Interviewer: The target is a 2,3-bisphosphoglycerate-dependent phosphoglycerate mutase from Bacillales, possibly just one domain of it. Its sequence is: METNIYFIRHAHSPFIYGQERKRPLSKEGRESATKLVNSLQDISFDTVLSSPYTRSLQTLEGLIDPSKIIVKEDLRERTLKGNYKLPENEIELAIKKSFEDLDFRLEGGETVREAQCRSLPIIFKIIENPAFKNVAIGTHGNIMTCIMNYFDNSFGYTFWKSTEKPDTYKLTFNGYHLISVTKIKF

The starting design is a 90-residue minibinder: QLSPAEQRLAFLKQQLEKAKEGVARRRRERARGGGSAADLRANLALLRRIRDLLRELVEKHRAENPPWLPEAEAKLREAEEEYRELRREQ

Modelled complex:
């Protein structure tokens, strides 16, 4: 039984220190999110899930009735570090190292393995349900890469760095086997 | 070919083995004067989640009594013990 999971990385949202859950899409982000959603209108989604974070929910606006979006805390972005500031280059090096060693984390952060442990049960429940053929998941760049890395280790730092805001990746599963990944152009 | 439940058990077995390796690594670091309270809390949270997922799997399939259930029950007891032992270090 084939299952298509459409991972949707949220559109552009300006960084606001201390506001990770609530920081909204920029004007440009809303415009690009509308284009992305319009490109997906011909797909009949059996269910739509999302991170609880504002930017993920806003990116999905117009895709379906908002009351039908199933919000899952465990689809939230991977926590990279605790409440302190680091230079951007140090954060990026930590991301690279975390995909080289799945048990690496900065103080106060999550490892890739921890992120996989909390998020993959959601993916397994989708794959296991024969009523779900096409599913959309609104989420974030790092956590999306953690999920994909479980199924195919070639998805790591380079893949994460190549993703855009917003982006859509169609993952096709046959049972628990990931058989293809396609970036959906819009 | 593994059923969905068997594949979920295989996933949880792998996660438990890796969590135990992380705990062992933290214990070695603590013996050398290292280790942090944040690392202990992270290890506890991971073990708790694995235990809870194993418990859910076992409870969901108990009435069916599939051939793999005894192995899942053994892994659940293992995760429960690992969690209890680590919690005593807190």
């Amino acid at each position: 039984m084939e299952t298509n999971i459409y991972f949707i990385r949220h559109a552009h949202s300006p960084f606001i220190y201390g506001q990770e859950r609530k920081r909204p899409l920029s004007k440009e982000g809303r415009e690009s999110a509308t284009k992305l959603v319009n490109s997906l209108q011909d797909i009949s989604f059996d269910t739509v899930l999302s991170s609880p974070y504002t930017r993920s929910l806003q990116t999905l606006e117009g895709l379906i009735d908002p009351s039908k979006i199933i919000v899952k805390e465990d689809l939230r972005e991977r926590t990279l570090k605790g409440n302190y500031k680091l230079p951007e280059n140090e954060i990026e090096l930590a991301i690279k190292k975390s995909f080289e060693d799945l048990d690496f984390r900065l103080e106060g952060g999550e490892t890739v393995r921890e992120a996989q442990c909390r998020s993959l049960p959601i993916i397994f429940k989708i794959i296991e349900n024969p009523a779900f053929k096409n599913v959309a998941i609104g989420t974030h760049g790092n956590i999306m890469t953690c999920i994909m890395n479980y199924f195919d280790n070639s998805f790591g730092y380079t893949f994460w760095k190549s993703t855009e805001k917003p982006d859509t990746y169609k993952l096709t599963f046959n049972g628990y086997h990931l058989i293809s990944v396609t970036k959906i152009k819009f | 070919q593994l059923s969905p439940a068997e594949q979920r058990l295989a996933f949880l077995k792998q996660q438990l083995e890796k969590a135990k390796e992380g705990v062992a690594r933290r214990r070695r670091e603590r013996a050398r004067g290292g280790g942090s309270a944040a690392d202990l809390r992270a290890n506890l949270a991971l073990l708790r989640r694995i235990r809870d997922l194993l418990r859910e799997l076992v409870e969901k399939h108990r009435a069916e009594n599939p051939p793999w259930l005894p192995e899942a029950e053994a892994k659940l007891r293992e995760a429960e013990e690992e969690y209890r032992e680590l919690r005593r270090e807190q």

Where on the target does it sit?

Designer: Two binder helices lie against a largely helical patch. The target offers nonpolar surface at C117, L120, P121 and F124, along with the aromatic Y150 and Y176 and charged residues such as D74, R105, R113 and E128. All structures and outcomes here are computed, reflecting how a model judges each interface, and none is measured.

Interviewer: Each mutant is compared with the best so far, which we call the working design. What happens with R8M, K18T and L46F in the binder?

Designer: That mutant is predicted to bind worse. In the starting binder, R8 rests against target F124 and forms a salt bridge with E128, K18 lies against target R113, and L46 meets target E114 and C117. Methionine cannot keep the salt bridge, which may matter, but the mutant has no reliable placement and any of the changes could be responsible.

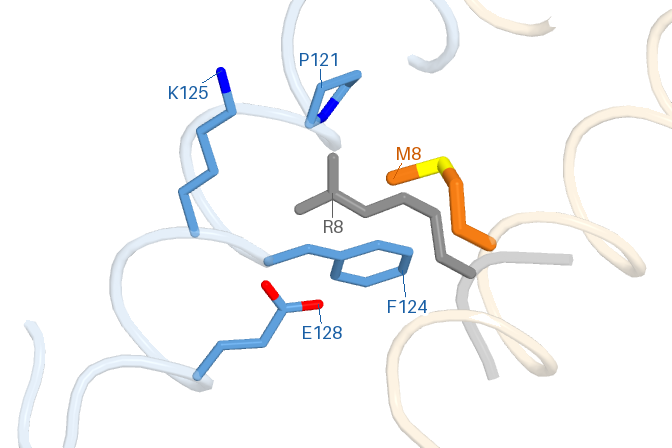
Binder change R8M near target P121, F124, K125 and E128, with the old side chain gray, the new one orange and target residues blue. Each close-up shows one of several predicted models, with close polar atoms joined by dashes; the text counts only contacts that most of the models share.

Interviewer: How about F11H with A38I?

Designer: The pair is predicted to impair binding. Binder F11, on the first helix, nestles against target L120, F124 and Y150, whereas binder A38 only grazes target E107. The new contacts are uncertain, though a smaller, more polar ring plausibly suits that greasy surface less well.

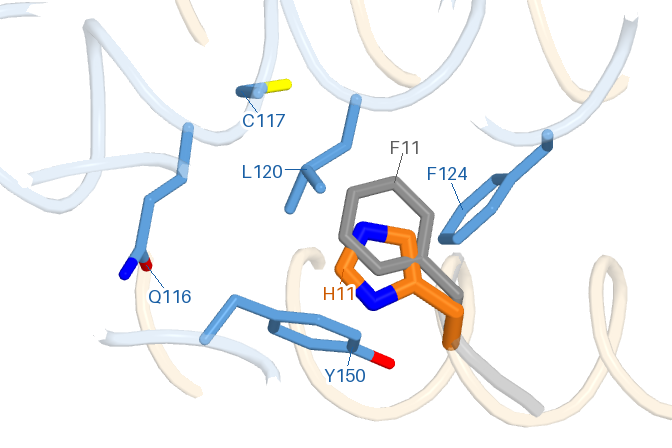
F11H laid onto the earlier design's pose, with target L120, F124 and Y150.

Interviewer: And F11I alone, which keeps the position hydrophobic?

Designer: It scores below the working design. The model cannot place this mutant with confidence, so being nonpolar appears insufficient. Isoleucine is shorter and branches near the backbone, and it probably cannot match the flat ring's fit against target F124 and Y150.

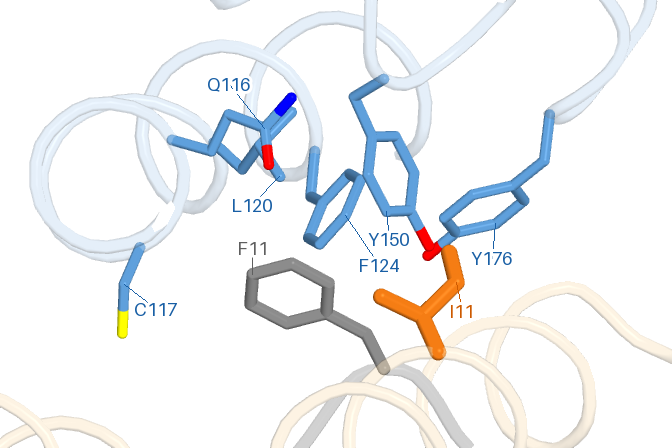
F11I among target L120, F124, Y150 and Y176.

Interviewer: What does F11Y do together with R25H?

Designer: They are predicted to destabilize the complex, and no dependable pose emerges. Tyrosine keeps the ring but might push a hydroxyl into the nonpolar surroundings of target L120 and F124. Binder R25 only brushes target D103 beforehand, although its replacement could also contribute.

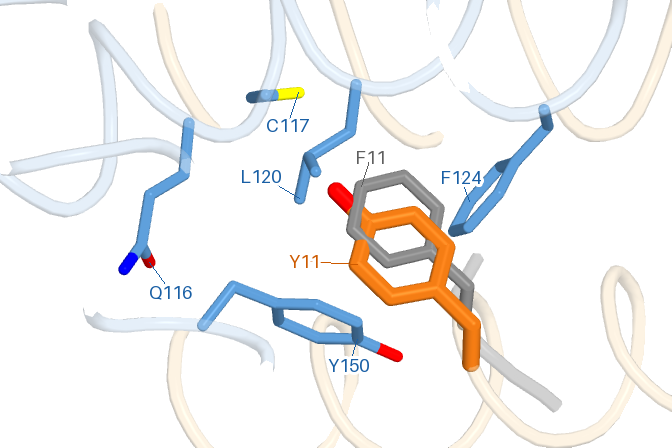
F11Y beside target L120, F124 and Y150.

Interviewer: Suppose Q7L, F11I and L46H come together.

Designer: The combination is predicted to be harmful. It alters the binder's contact with target Y176 at position 7 and with target E114 and C117 at position 46, and where it settles is unclear. Since F11I is unfavorable alone, this says little about the other two changes.

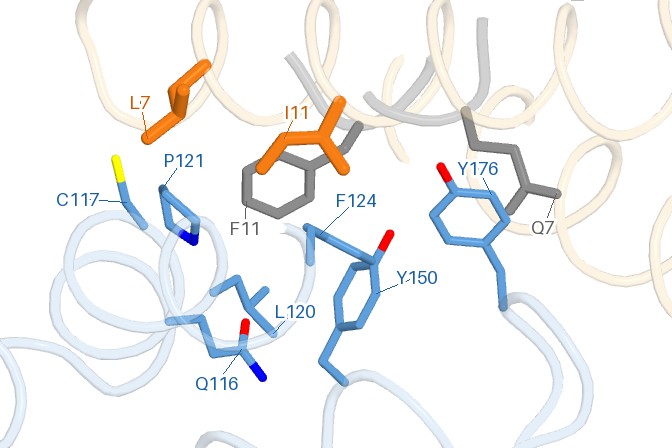
F11I and Q7L with target L120, F124, Y150 and Y176.

Interviewer: On the binder's second helix, what about R49A?

Designer: This single change is predicted to impair binding. Binder R49 forms a salt bridge with target D74 and lies along C117 and R118. The mutant's placement is unreliable, but alanine has neither the charge nor the reach for those contacts, and either loss could matter.

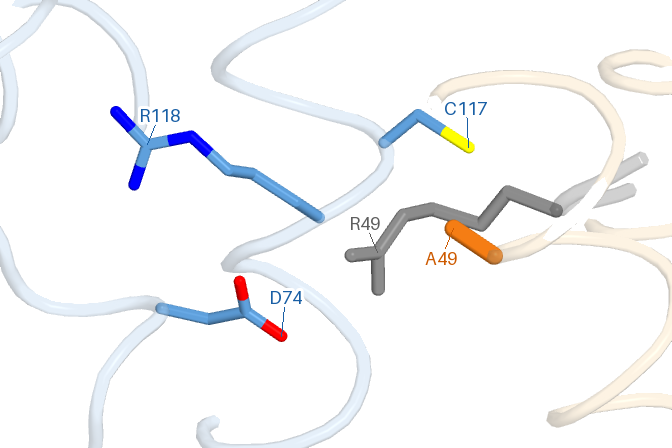
R49A near target D74, C117 and R118.

Interviewer: How do R8Y and E56W fare?

Designer: They score below the working design. Binder R8 pairs with target E128, and binder E56 with target K125. Neutral aromatics cannot replace those charge pairs, which is a reasonable explanation, though there is no trustworthy structure to check it against.

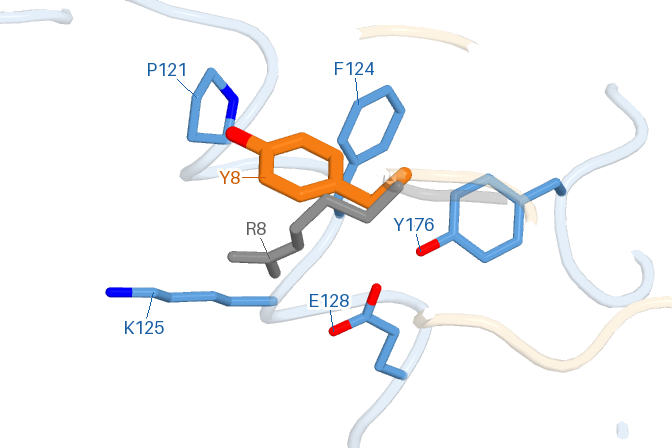
R8Y superimposed on the earlier design's pose, with target F124, K125 and E128.

Interviewer: And Q7W, R49V and E56Y?

Designer: That set is predicted to bind worse, with its position on the target unresolved. It removes the binder's charged partners for target D74 and K125, and puts a bulky ring where glutamine meets target Y176. These effects cannot be separated, although the result agrees with R49A.

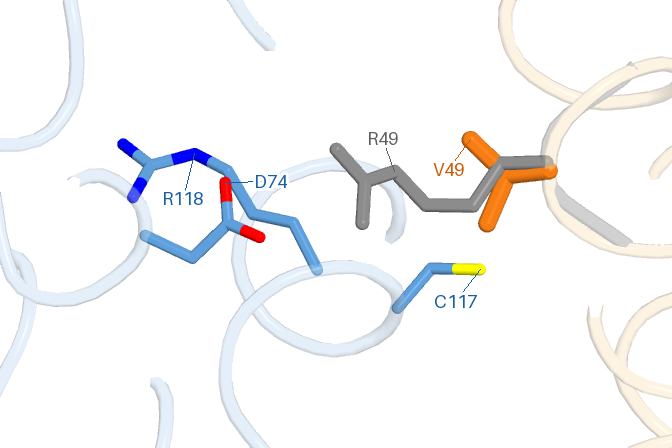
R49V laid onto the earlier design's pose, with target D74, C117 and R118.

Interviewer: What does Q7H do by itself?

Designer: It is predicted to improve binding greatly. Binder Q7 leans on target Y176, and histidine keeps that contact while also reaching target F124. A compact, flat ring probably fits well against these aromatics, beside the surface that binder F11 covers. The working design now carries Q7H.

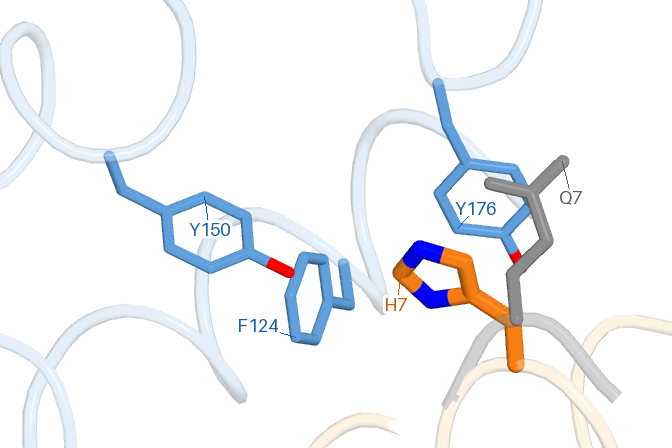
Q7H with target F124, Y150 and Y176.

Interviewer: On that background, what about R8Y, A38L and D39K?

Designer: The mutant scores far below the working design and has no clear docking position. Binder R8 gives up the charge that pairs with target E128. Binder D39 forms a salt bridge with target R105, so lysine could turn attraction into repulsion. Leucine also adds bulk where binder A38 skims target R105 and E107.

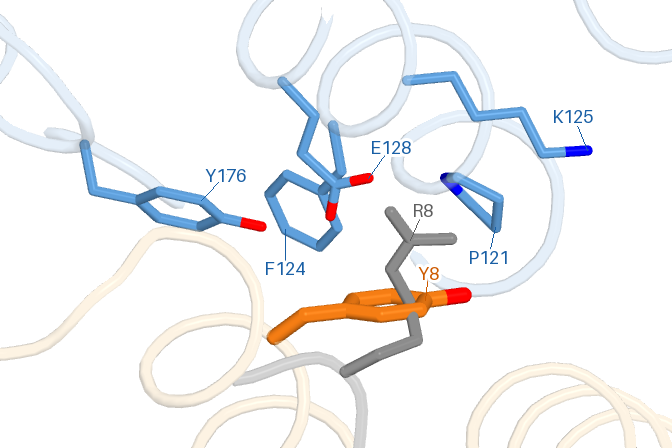
R8Y near target F124, K125, E128 and Y176.

Interviewer: What is the effect of R49W with L53I?

Designer: They are predicted to destabilize the complex severely. Tryptophan is large but cannot reproduce arginine's salt bridge with target D74, and isoleucine reshapes the side chain resting on target P121. Both are possible causes, since the model offers no firm arrangement for this mutant.

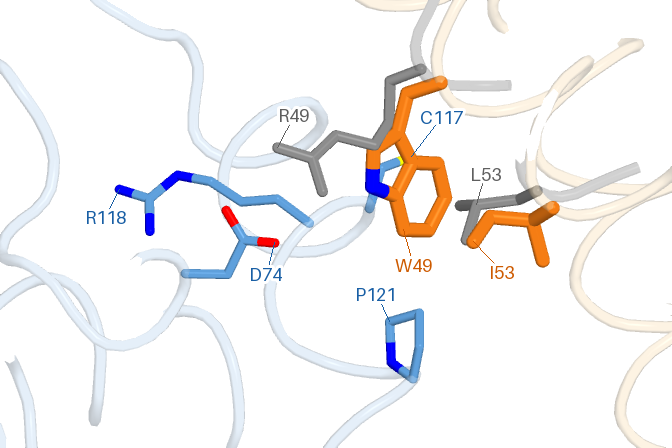
R49W and L53I with target D74, C117, R118 and P121.

Interviewer: And R8K with D39K?

Designer: That mutant is predicted to bind far worse, and its contacts cannot be read reliably. Lysine keeps the charge at binder position 8 but lacks arginine's broad, flat tip, which may suit target F124 and E128. However, the charge reversal facing target R105 could equally explain the result.

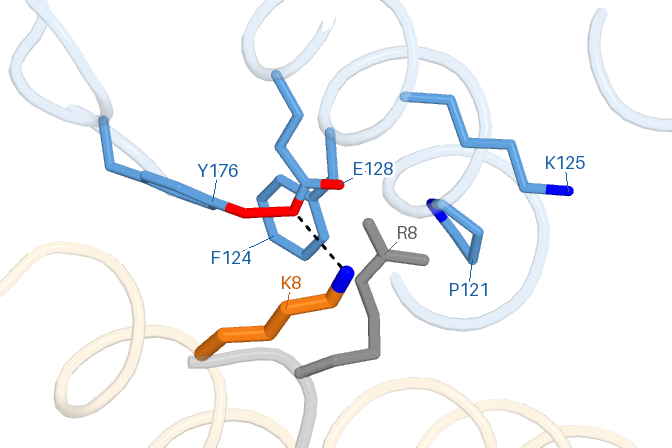
R8K beside target P121, F124, K125 and E128.

Interviewer: What happens with E21R, L40Y and L46Y?

Designer: Together they are predicted to stabilize the complex substantially, and all three join the working design. Binder Y46 lies against target E114 and C117, as leucine does, while binder positions 21 and 40 have no consistent target contact before or after. Elsewhere, a close approach of like charges between binder D39 and target E107 disappears. That relief may help, as may a polar-tipped ring beside target E114, but the contacts do not fully explain so large a gain or single out one change.

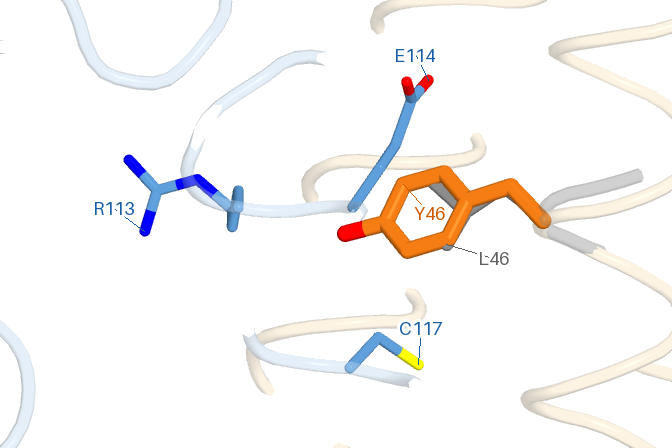
L46Y with target R113, E114 and C117.

Interviewer: How do K18E and L53V compare with that?

Designer: They score far below it. Binder E18 replaces the like-charge encounter with target R113 by a salt bridge, but now sits near the negative target D103. The shorter V53 loses its hold on target P121, which binder F11 now touches. Either the new repulsion or the lost packing might outweigh the added salt bridge.

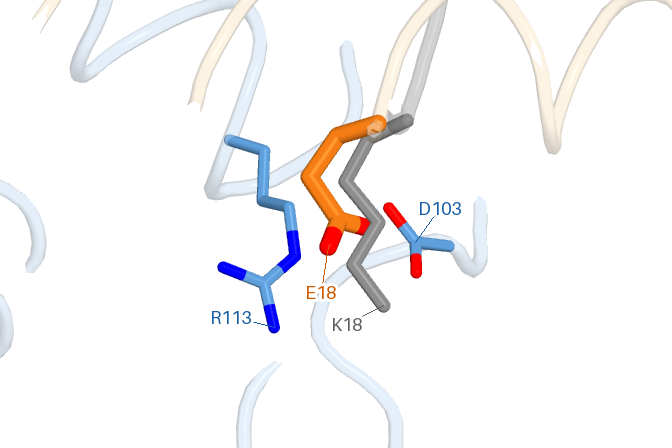
K18E with target D103 and R113.

Interviewer: What about R8K, F11L and A42D?

Designer: These are predicted to be very harmful, leaving no convincing pose. Both R8 and F11 of the binder normally touch target F124, so that area is disturbed from two positions. Binder A42 lightly contacts target R105 and E114, where aspartate could be attracted by one and repelled by the other.

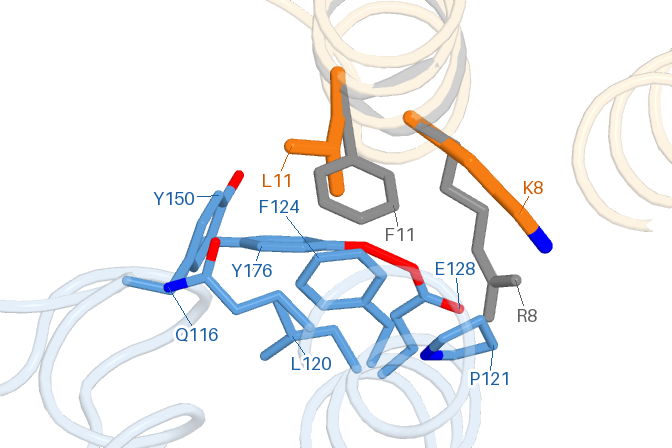
F11L and R8K overlaid on the earlier design's pose, with target L120, F124, E128 and Y150.

Interviewer: And R8E on its own?

Designer: It is predicted to impair binding sharply. Glutamate would present a negative charge to target E128 in place of arginine's salt bridge, and it has less length to lay against target F124. The mutant's geometry is uncertain, but here the loss traces to binder position 8 alone.

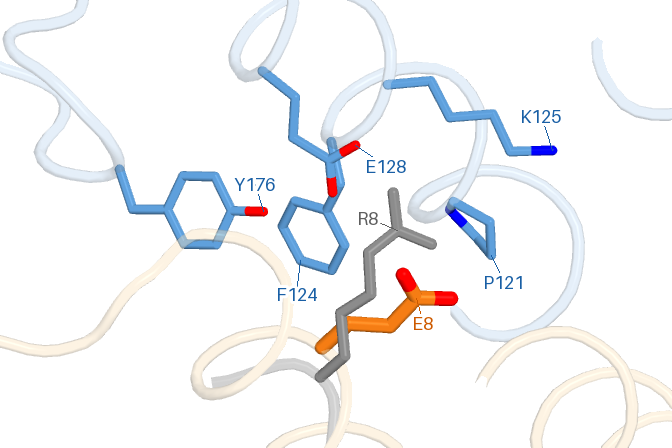
R8E near target F124, K125 and E128.

Interviewer: What do D39S and Y46F do?

Designer: The pair is predicted to bind much worse. Binder S39 loses the salt bridge with target R105. Binder F46 still meets target E114 and C117 and adds R113, but lacks tyrosine's hydroxyl. Other contacts shift too: binder R25 pairs with target D103, and target P121 touches binder F11 instead of L53. The missing charge or the missing hydroxyl could be responsible, and the new contacts apparently do not compensate.

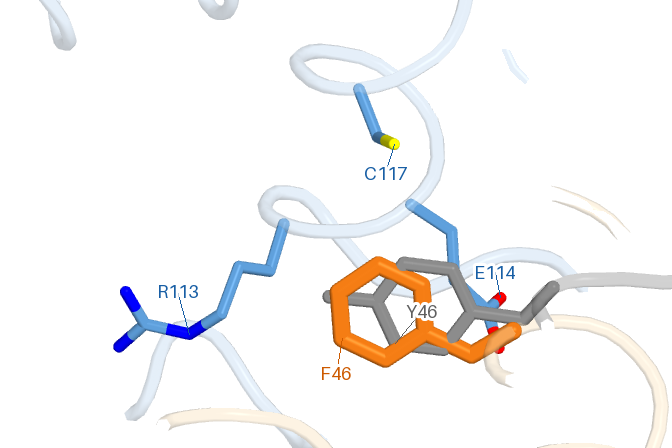
Y46F beside target R113, E114 and C117.

Interviewer: How about K18S with Y46H?

Designer: They are predicted to be helpful, and both enter the working design. Binder S18 stays against target R113 without lysine's like charge and forms a hydrogen bond with target D103. Binder H46 keeps the contacts with target E114 and C117. In addition, binder Q14 now touches and hydrogen-bonds to target R113, and binder F11 reaches target Q116, while binder S36 loses a hydrogen bond to target E107. A small, neutral, polar residue may suit the mixed charges around position 18, but the credit belongs to the pair.

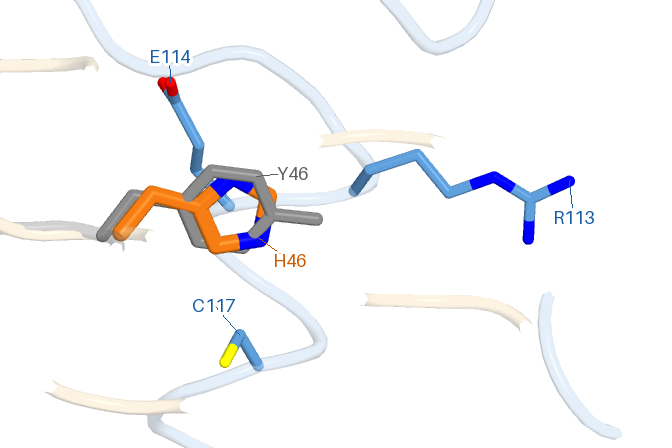
Y46H beside target R113, E114 and C117.

Interviewer: Which design ranks highest overall?

Designer: That one, which is predicted to bind far better than the start and has a confidently modelled interface. It carries Q7H, K18S, E21R, L40Y and L46H, and its sequence is: QLSPAEHRLAFLKQQLESAKRGVARRRRERARGGGSAADYRANLAHLRRIRDLLRELVEKHRAENPPWLPEAEAKLREAEEEYRELRREQ

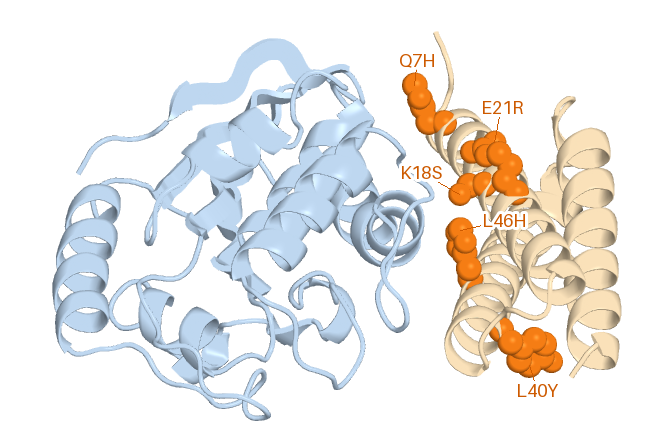
The whole final complex, with the target pale blue, the binder pale orange and side chains that differ from the start as orange spheres.

Interviewer: So what does this target want from a binder?

Designer: The predictions favor rings against its nonpolar and aromatic patch. Phenylalanine at binder position 11 covers the surface around target L120, F124 and Y150. Histidine is preferred to glutamine at position 7, beside target Y176, although its contact with F124 does not persist in the final model. Leucine at binder position 53 supplies packing against target P121.

Around that patch they favor matched charges: binder R8 for target E128, binder R49 for target D74, and binder D39 for target R105. Single changes support both arginines, while the case for D39 rests on combinations. In the final model, binder R21 and R25 also pair with target D103 and D101, respectively. More tentatively, the predictions favor a small polar residue at binder position 18 and a ring with a polar group, histidine or tyrosine, at position 46.

They argue against replacing binder F11, even with another hydrophobic residue, against removing or reversing the charges at positions 8, 39 and 49, and against adding a salt bridge without checking what other charges lie nearby.